Engineer: The target is a GAF domain-containing protein from Actinoplanes. Which part of its surface does our 65-residue minibinder cover?

Target: MIFTRYPELHDPSRLRDLARVGLDRETPRAYLTELVEQVAVAMDTPFAVITGLLTDAQVFLAGYGPIPAWLGEAGGTPIEWAFCTPMLRNRAARYVNDFTADPEFRDNPLVTIEGVRSYIGAPLISGRGGVLGSICGLDLRPREFGADQLRVVQELAEEAARRLEADAASSSAD

Starting binder: SEEEEYKEILEEYIEELEELKEEYPDFAKAIEAFIEFLKDYIKNVDVKAAEYIVLYYKFLIKKLQ

A model of the two together, with the target as the first chain:
């Protein structure tokens, strides 16, 4: 089986964080729409996505660029399609400069069918430490991402996580 | 062959999705976009990608429930 090997997806504390922050629903959030555009501009990529990692699916919380209709209209993918699941363990920003050379992801339909070639992203980590999802830039060309881009995408991910926490705290207080 | 088996499965999915599109108008755009993708994809099935496409079908069906 080529499918998920991340039991961390089912960690009860992570699932409580997802529910607390409200990421188990696809409600648009204007601040994420603003941030996803900032990711695309800062990484100079034609696509950017902010995702929530459920147990069976990744959900698109915000998107930038000409996302293919069958993916954009569905608002997500099966969890097995997610590039960011390694962050459940590594808890750090990462990039892939050419997915066709990556043995873990080269057979993924985002690569083989939709032509995604490169990726840079960082995890959305809650104030309680749960990995909620990610923020990322994606390109149809190989890239040469490096330390400067990693630092910036990490900062954007931290800002997104702060906004999610502030949003959750405001909703509870109301 | 595995390719032919997947092609038959995906053809059945197209038929089912055509009916579901009418039952679930809130999801009709997503269902139609997937039908259009499948009609092109089945012309040259890649077994490795087909396993992922079956998972996508199941993901989409779950959203209807």
């Amino acid at each position: 089986m080529i499918f998920t090997r991340y039991p961390e997806l089912h960690d009860p504390s992570r699932l409580r964080d997802l529910a607390r922050v409200g990421l188990d629903r696809e409600t648009p959030r204007a601040y994420l729409t603003e941030l996803v555009e900032q990711v695309a501009v800062a990484m100079d990529t034609p696509f950017a996505v902010i995702t929530g990692l459920l147990t069976d699916a990744q959900v698109f919380l915000a998107g930038y660029g000409p996302i293919p209709a069958w993916l954009g209209e569905a608002g997500g993918t099966p969890i097995e399609w997610a590039f960011c699941t390694p962050m459940l363990r590594n808890r750090a920003a990462r990039y892939v400069n050419d997915f066709t050379a990556d043995p873990e992801f080269r057979d993924n339909p985002l690569v083989t069918i939709e032509g995604v070639r490169s990726y840079i992203g960082a995890p959305l980590i809650s104030g309680r430490g749960g990995v909620l999802g990610s923020i990322c830039g994606l390109d149809l060309r190989p890239r040469e991402f490096g330390a400067d881009q990693l630092r910036v995408v990490q900062e954007l991910a931290e800002e997104a996580a702060r906004r999610l926490e502030a949003d959750a705290a405001s909703s509870s207080a109301d | 062959s595995e390719e032919e088996e997947y092609k038959e499965i995906l053809e059945e999915y197209i038929e089912e999705l055509e009916e579901l599109k009418e039952e679930y108008p809130d999801f009709a755009k997503a269902i139609e976009a997937f039908i259009e993708f499948l009609k092109d994809y089945i012309k040259n099935v890649d077994v490795k990608a087909a396993e992922y496409i079956v998972l996508y079908y199941k993901f989409l069906i779950k959203k209807l429930q």

Analyst: The binder's second and third helices cover a largely nonpolar patch formed by the target's W70, P78, W81, P109 and I113, bordered by acidic D56, E73, E80 and D107. Every structure and outcome here is computed, with no lab measurement behind it. Each round is compared with the reference, the best design so far.

Engineer: Does Y56F make the binder stick better?

Analyst: Yes, predicted binding improves, and this becomes the reference. On helix 3, the tyrosine lies against the target's W70, P78 and W81 and hydrogen-bonds to the W70 backbone. Phenylalanine gives up that bond, keeps all three neighbours and adds target L71 and A74. Without the hydroxyl, the ring probably settles more fully into this nonpolar pocket.

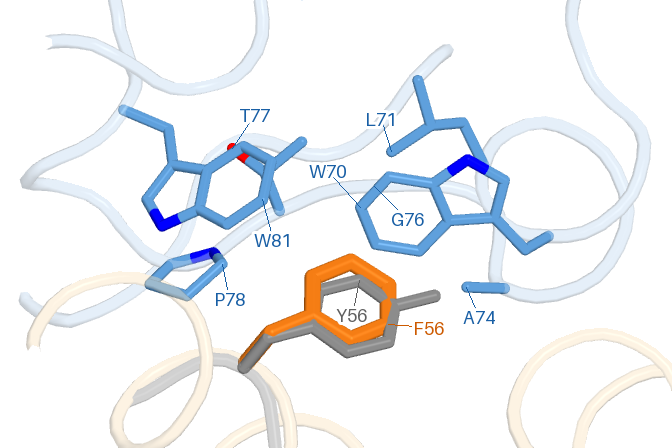
Y56F beside target W70, L71, A74, P78 and W81, with the old side chain gray, the new one orange and target residues blue. Each close-up shows one of several predicted models, with close polar atoms joined by dashes; the discussion ignores those that don't recur across predictions.

Engineer: Any binding benefit from L55H?

Analyst: Yes, a predicted benefit, so it carries forward. The helix 3 leucine touches target F3, P78 and E80. Histidine keeps the last two and hydrogen-bonds to target W81, so a polar ring may suit this partly charged edge. The gain comes despite lost contacts from binder K29, Y41 and Y52 to target E73, I113 and N108, respectively.

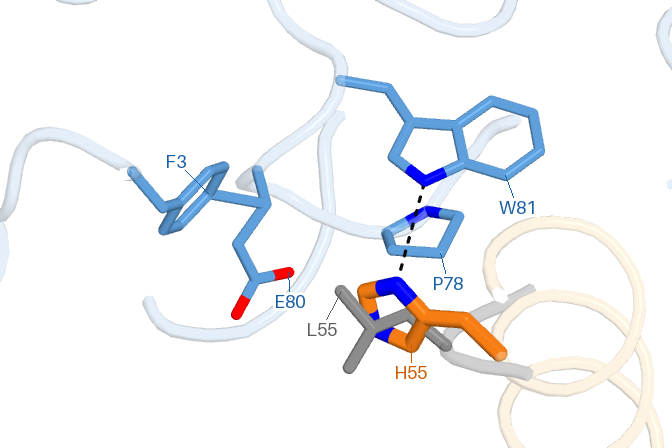
L55H beside target F3, P78, E80 and W81.

Engineer: How does F37Y+F59L change affinity?

Analyst: It is predicted to fall sharply, and the reference stands. F37 on helix 2 contacts target W70 and I113, while F59 on helix 3 covers target G76, T77 and P78. The variant cannot be placed reliably. Either the added hydroxyl or the lost ring could be responsible, and this round cannot separate them.

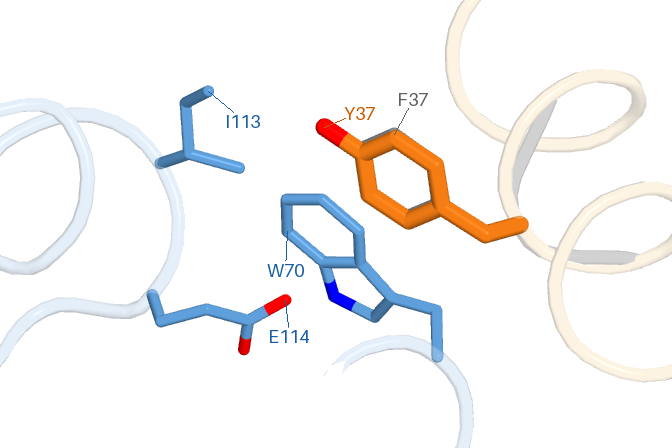
F37Y overlaid on the reference pose, with target W70, I113 and E114.

Engineer: What would you anticipate from A30K+Y52L?

Analyst: A steep decline in predicted binding, so neither swap stays. In the reference, A30 on helix 2 rests against target E73, and Y52 on helix 3 against target P109. No dependable arrangement emerges for the variant. Lysine might seem a natural partner for glutamate, but it may lack room here, and the leucine's effect is unknown.

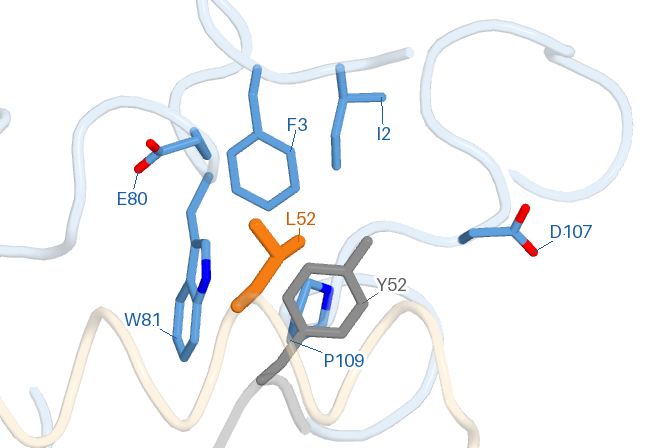
Y52L among target E80, W81, D107 and P109.

Engineer: Which direction does binding move with A49T+Y52P?

Analyst: Upward in the prediction, making this the reference. On helix 3, A49 reaches only target I113, whereas threonine also reaches T112. Proline preserves the tyrosine's contact with target P109, while binder K48 loses its salt bridge to target D107. Proline often disrupts helices, but may be tolerated this early in one. The pair may fit more snugly, though neither swap can take the credit alone.

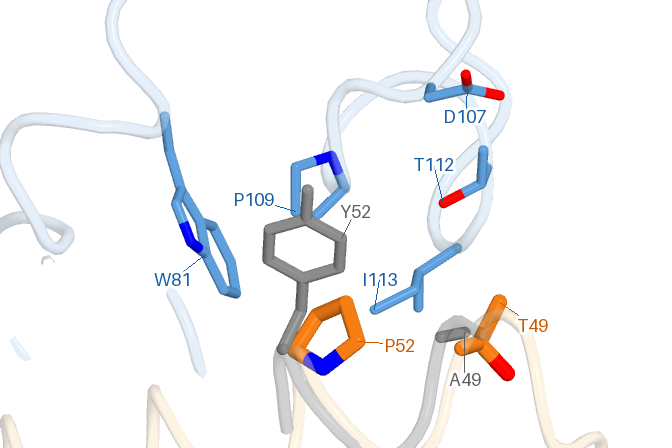
A49T+Y52P beside target W81, D107, P109, T112 and I113.

Engineer: Would you keep K29E or drop it?

Analyst: Either way, predicted binding hardly shifts, so the reference keeps K29. This helix 2 lysine only grazes target E73. Glutamate puts a like charge near E73 at no evident cost, perhaps because water screens charges at the rim of the interface.

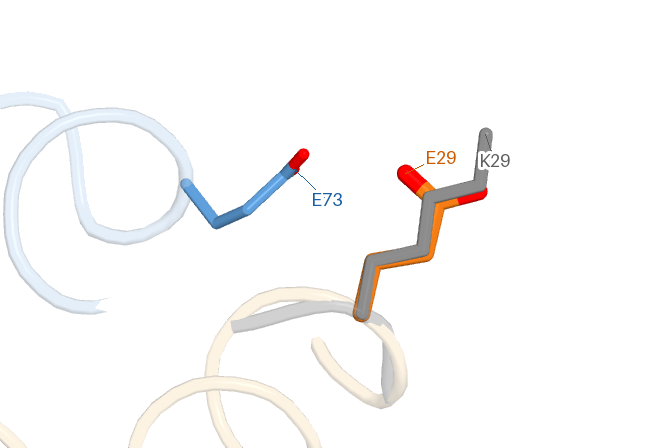
K29E beside target E73.

Engineer: Does K62R give a tighter hold on the target?

Analyst: No, modelled binding stays roughly where it is, and K62 remains. Near the end of helix 3, lysine and arginine each form a salt bridge with target D56. Either positive side chain seems to serve.

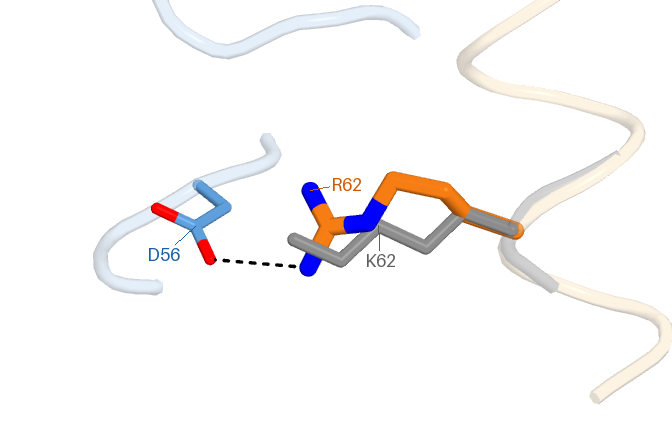
K62R beside target D56.

Engineer: Is anything gained from A30V?

Analyst: Nothing. It is a serious predicted liability and is dropped. Alanine sits against target E73, but valine ends up by target P109, T112 and I113, with the binder docked differently. Its branched side chain is probably too bulky for the original spot, so the new contacts reflect displacement.

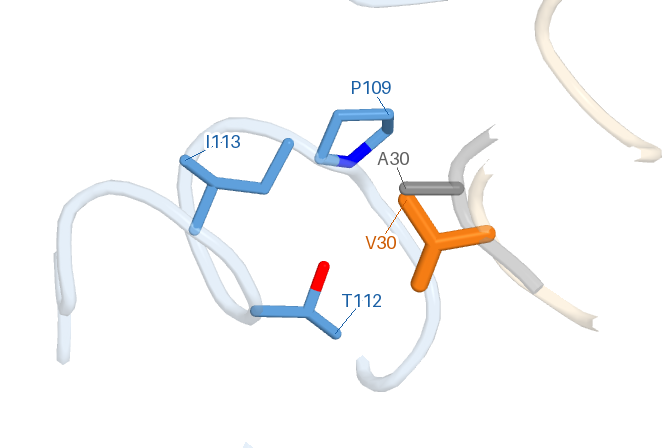
A30V with the binders superimposed, beside target P109, T112 and I113.

Engineer: What does K29R+A30H do to affinity?

Analyst: The prediction lowers it greatly, so the reference holds. Beforehand, K29 skims target E73 and A30 nestles against it. Afterwards there is no trustworthy placement. Crowding by histidine would fit the valine result, although the arginine's share is not isolated.

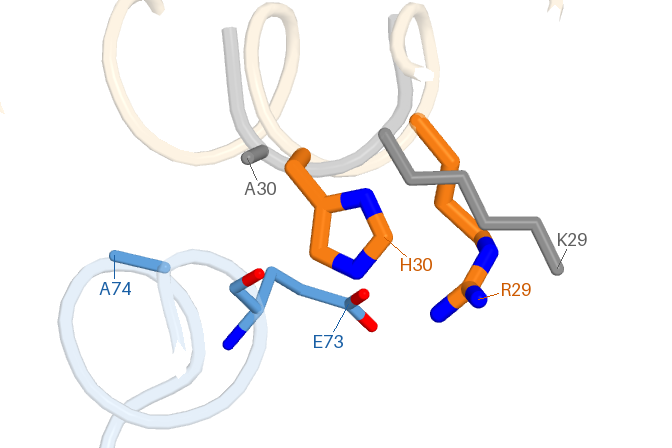
K29R+A30H overlaid on the reference pose, with target E73 and A74.

Engineer: What outcome would you expect from F34L?

Analyst: A large computed decline, so F34 stays. Its ring reaches from helix 2 to target W70. Leucine instead meets target W81 and P109 in another binding arrangement. Both residues are hydrophobic, which suggests that the ring's size and flat shape help seat the binder on W70.

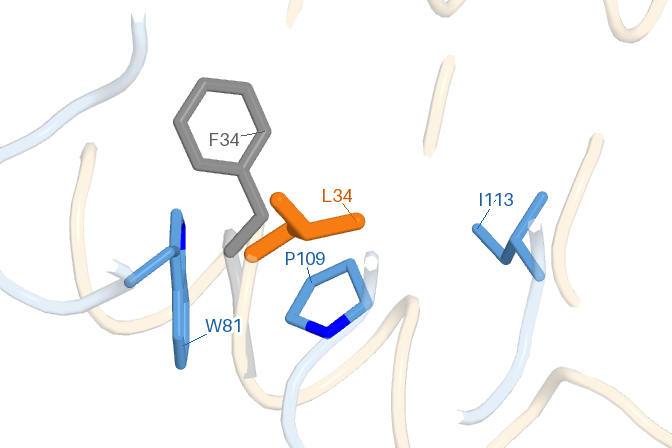
F34L with the binders superimposed, beside target W81, P109 and I113.

Engineer: Which way does binding go with F56V+K62R?

Analyst: Far downward, as modelled, and the pair is discarded. F56 fills the pocket of target W70, L71, A74, P78 and W81, and K62 pairs with target D56. The variant's position is too uncertain to assign contacts. Since K62R alone is about neutral, valine is the likely cause, presumably being too short to span the pocket.

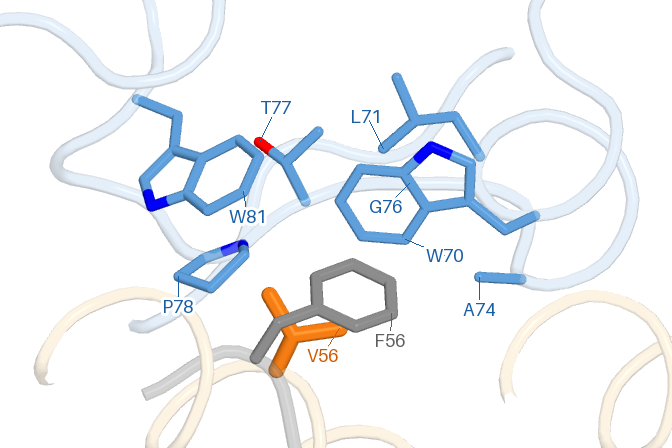
F56V among target W70, L71, A74, P78 and W81.

Engineer: Keep or drop F59N?

Analyst: Drop it, as predicted binding suffers badly. Phenylalanine lies across the target's strand residues A57, G76, T77 and P78. Asparagine finds no lasting partner, and the binder sits differently. Those small residues probably offer a shallow platform that a broad ring covers better than a short polar amide.

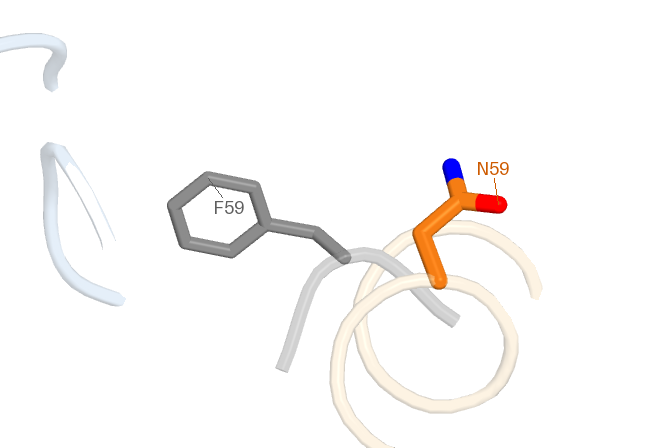
F59N with the binders superimposed and no target residue drawn.

Engineer: Does F37Y alone help the binder stick?

Analyst: No, expected binding is about the same, and the reference retains F37. Tyrosine keeps the contact with target W70 and loses the one with I113, so the hydroxyl appears tolerable. That points to F59L as the trouble in F37Y+F59L, although the reference has changed since that round.

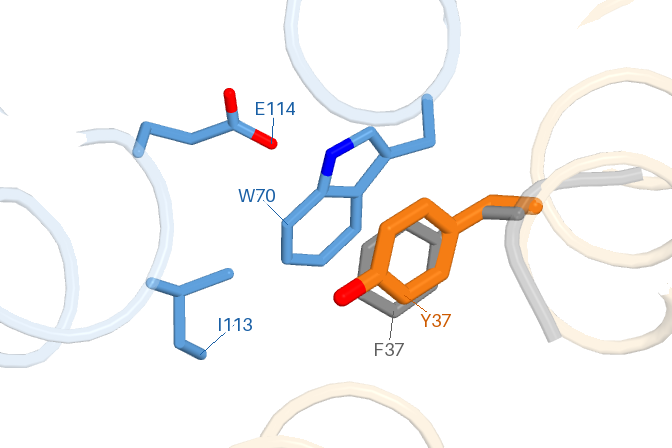
F37Y beside target W70, I113 and E114.

Engineer: Any benefit from K29Q+A30D?

Analyst: None. The pair is a major predicted liability and is set aside. Both positions leave target E73 as the binder shifts: glutamine has no consistent contact, and aspartate merely brushes target D107 and T112. Aspartate may both crowd and repel E73. The tolerance for K29E makes position 30 the likelier cause, without proving it.

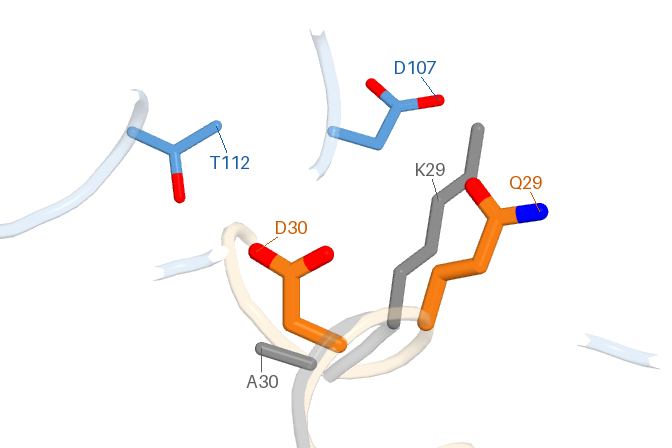
K29Q+A30D with the binders superimposed, beside target D107 and T112.

Engineer: How does affinity respond to T49A+F59S?

Analyst: It drops steeply in the prediction, so neither swap is kept. T49 touches target T112 and I113, and F59 covers the target's strand platform, but the variant has no convincing docked structure. Both swaps remove packing surface. Losing the ring could be enough, given F59N, though alanine may contribute.

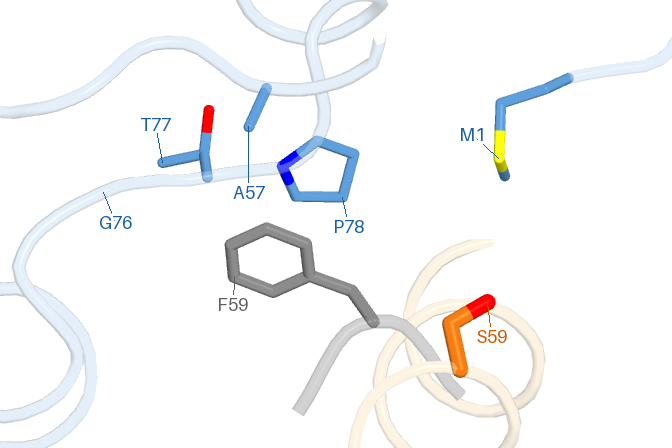
F59S overlaid on the reference pose, with target A57, G76, T77 and P78.

Engineer: What do you anticipate for I53E?

Analyst: A severe decline in modelled binding, so I53 remains. This helix 3 isoleucine makes a nonpolar contact with target I113, and with glutamate the binder cannot be positioned with any certainty. The likely cost is burying a charge against a hydrophobic surface.

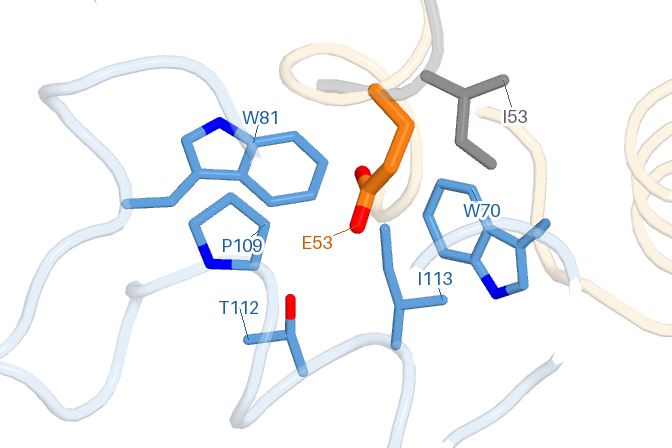
I53E overlaid on the reference pose, with target W70, W81, P109 and I113.

Engineer: In which direction does H55N take binding?

Analyst: Strongly downward, by prediction, and H55 stays. Histidine rests on target P78 and E80, whereas asparagine lands by target A74 in a rearranged complex. Polarity alone seems insufficient. Leucine and histidine both reach P78 and E80, so enough packing surface probably matters too.

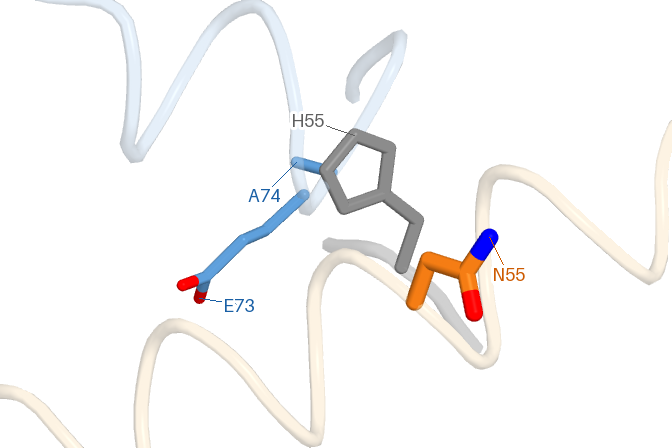
H55N with the binders superimposed, beside target E73 and A74.

Engineer: Would you keep F56L?

Analyst: Drop it, because computed binding is far weaker. Leucine retains target W70, P78 and W81 but misses L71 and A74, and binder A33 loses target A69 and E73. New contacts from binder Y41, T49 and I53 to target I113, P109 and W81, respectively, do not compensate. This pocket appears to favor an aromatic ring.

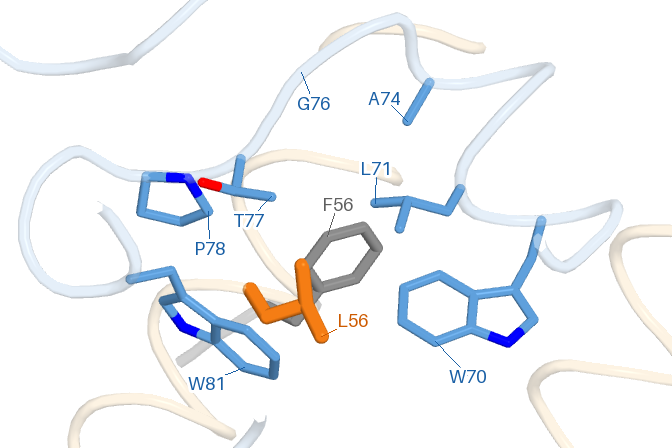
F56L among target W70, L71, A74, P78 and W81.

Engineer: Which design comes out best overall?

Analyst: The one carrying A49T+Y52P+L55H+Y56F. It is predicted to bind far better than the starting design, and its interface is modelled with confidence.

Final binder: SEEEEYKEILEEYIEELEELKEEYPDFAKAIEAFIEFLKDYIKNVDVKTAEPIVHFYKFLIKKLQ

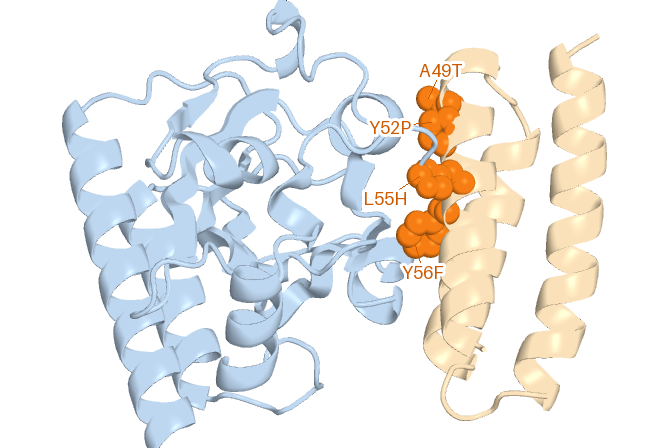
The whole final complex, with the target pale blue, the binder pale orange and the side chains of A49T+Y52P+L55H+Y56F as orange spheres.

Engineer: What does this target want from a binder?

Analyst: The predictions favor three phenylalanines: F56 in the pocket by target W70 and W81, F34 against W70, and F59 across the target's strands. Around them, they favor a small A30 against target E73, a nonpolar I53 against target I113, and H55 beside target P78 and E80. Binder T49 and P52 are favored as a pair, facing target P109, T112 and I113.

There is some latitude, since binder position 29 accepts either charge, 37 takes phenylalanine or tyrosine, and 62 takes lysine or arginine. The predictions argue against bulk or charge at 30, a negative charge at 53, asparagine at 55, a ring hydroxyl at 56, and smaller, nonaromatic side chains at 34, 56 or 59.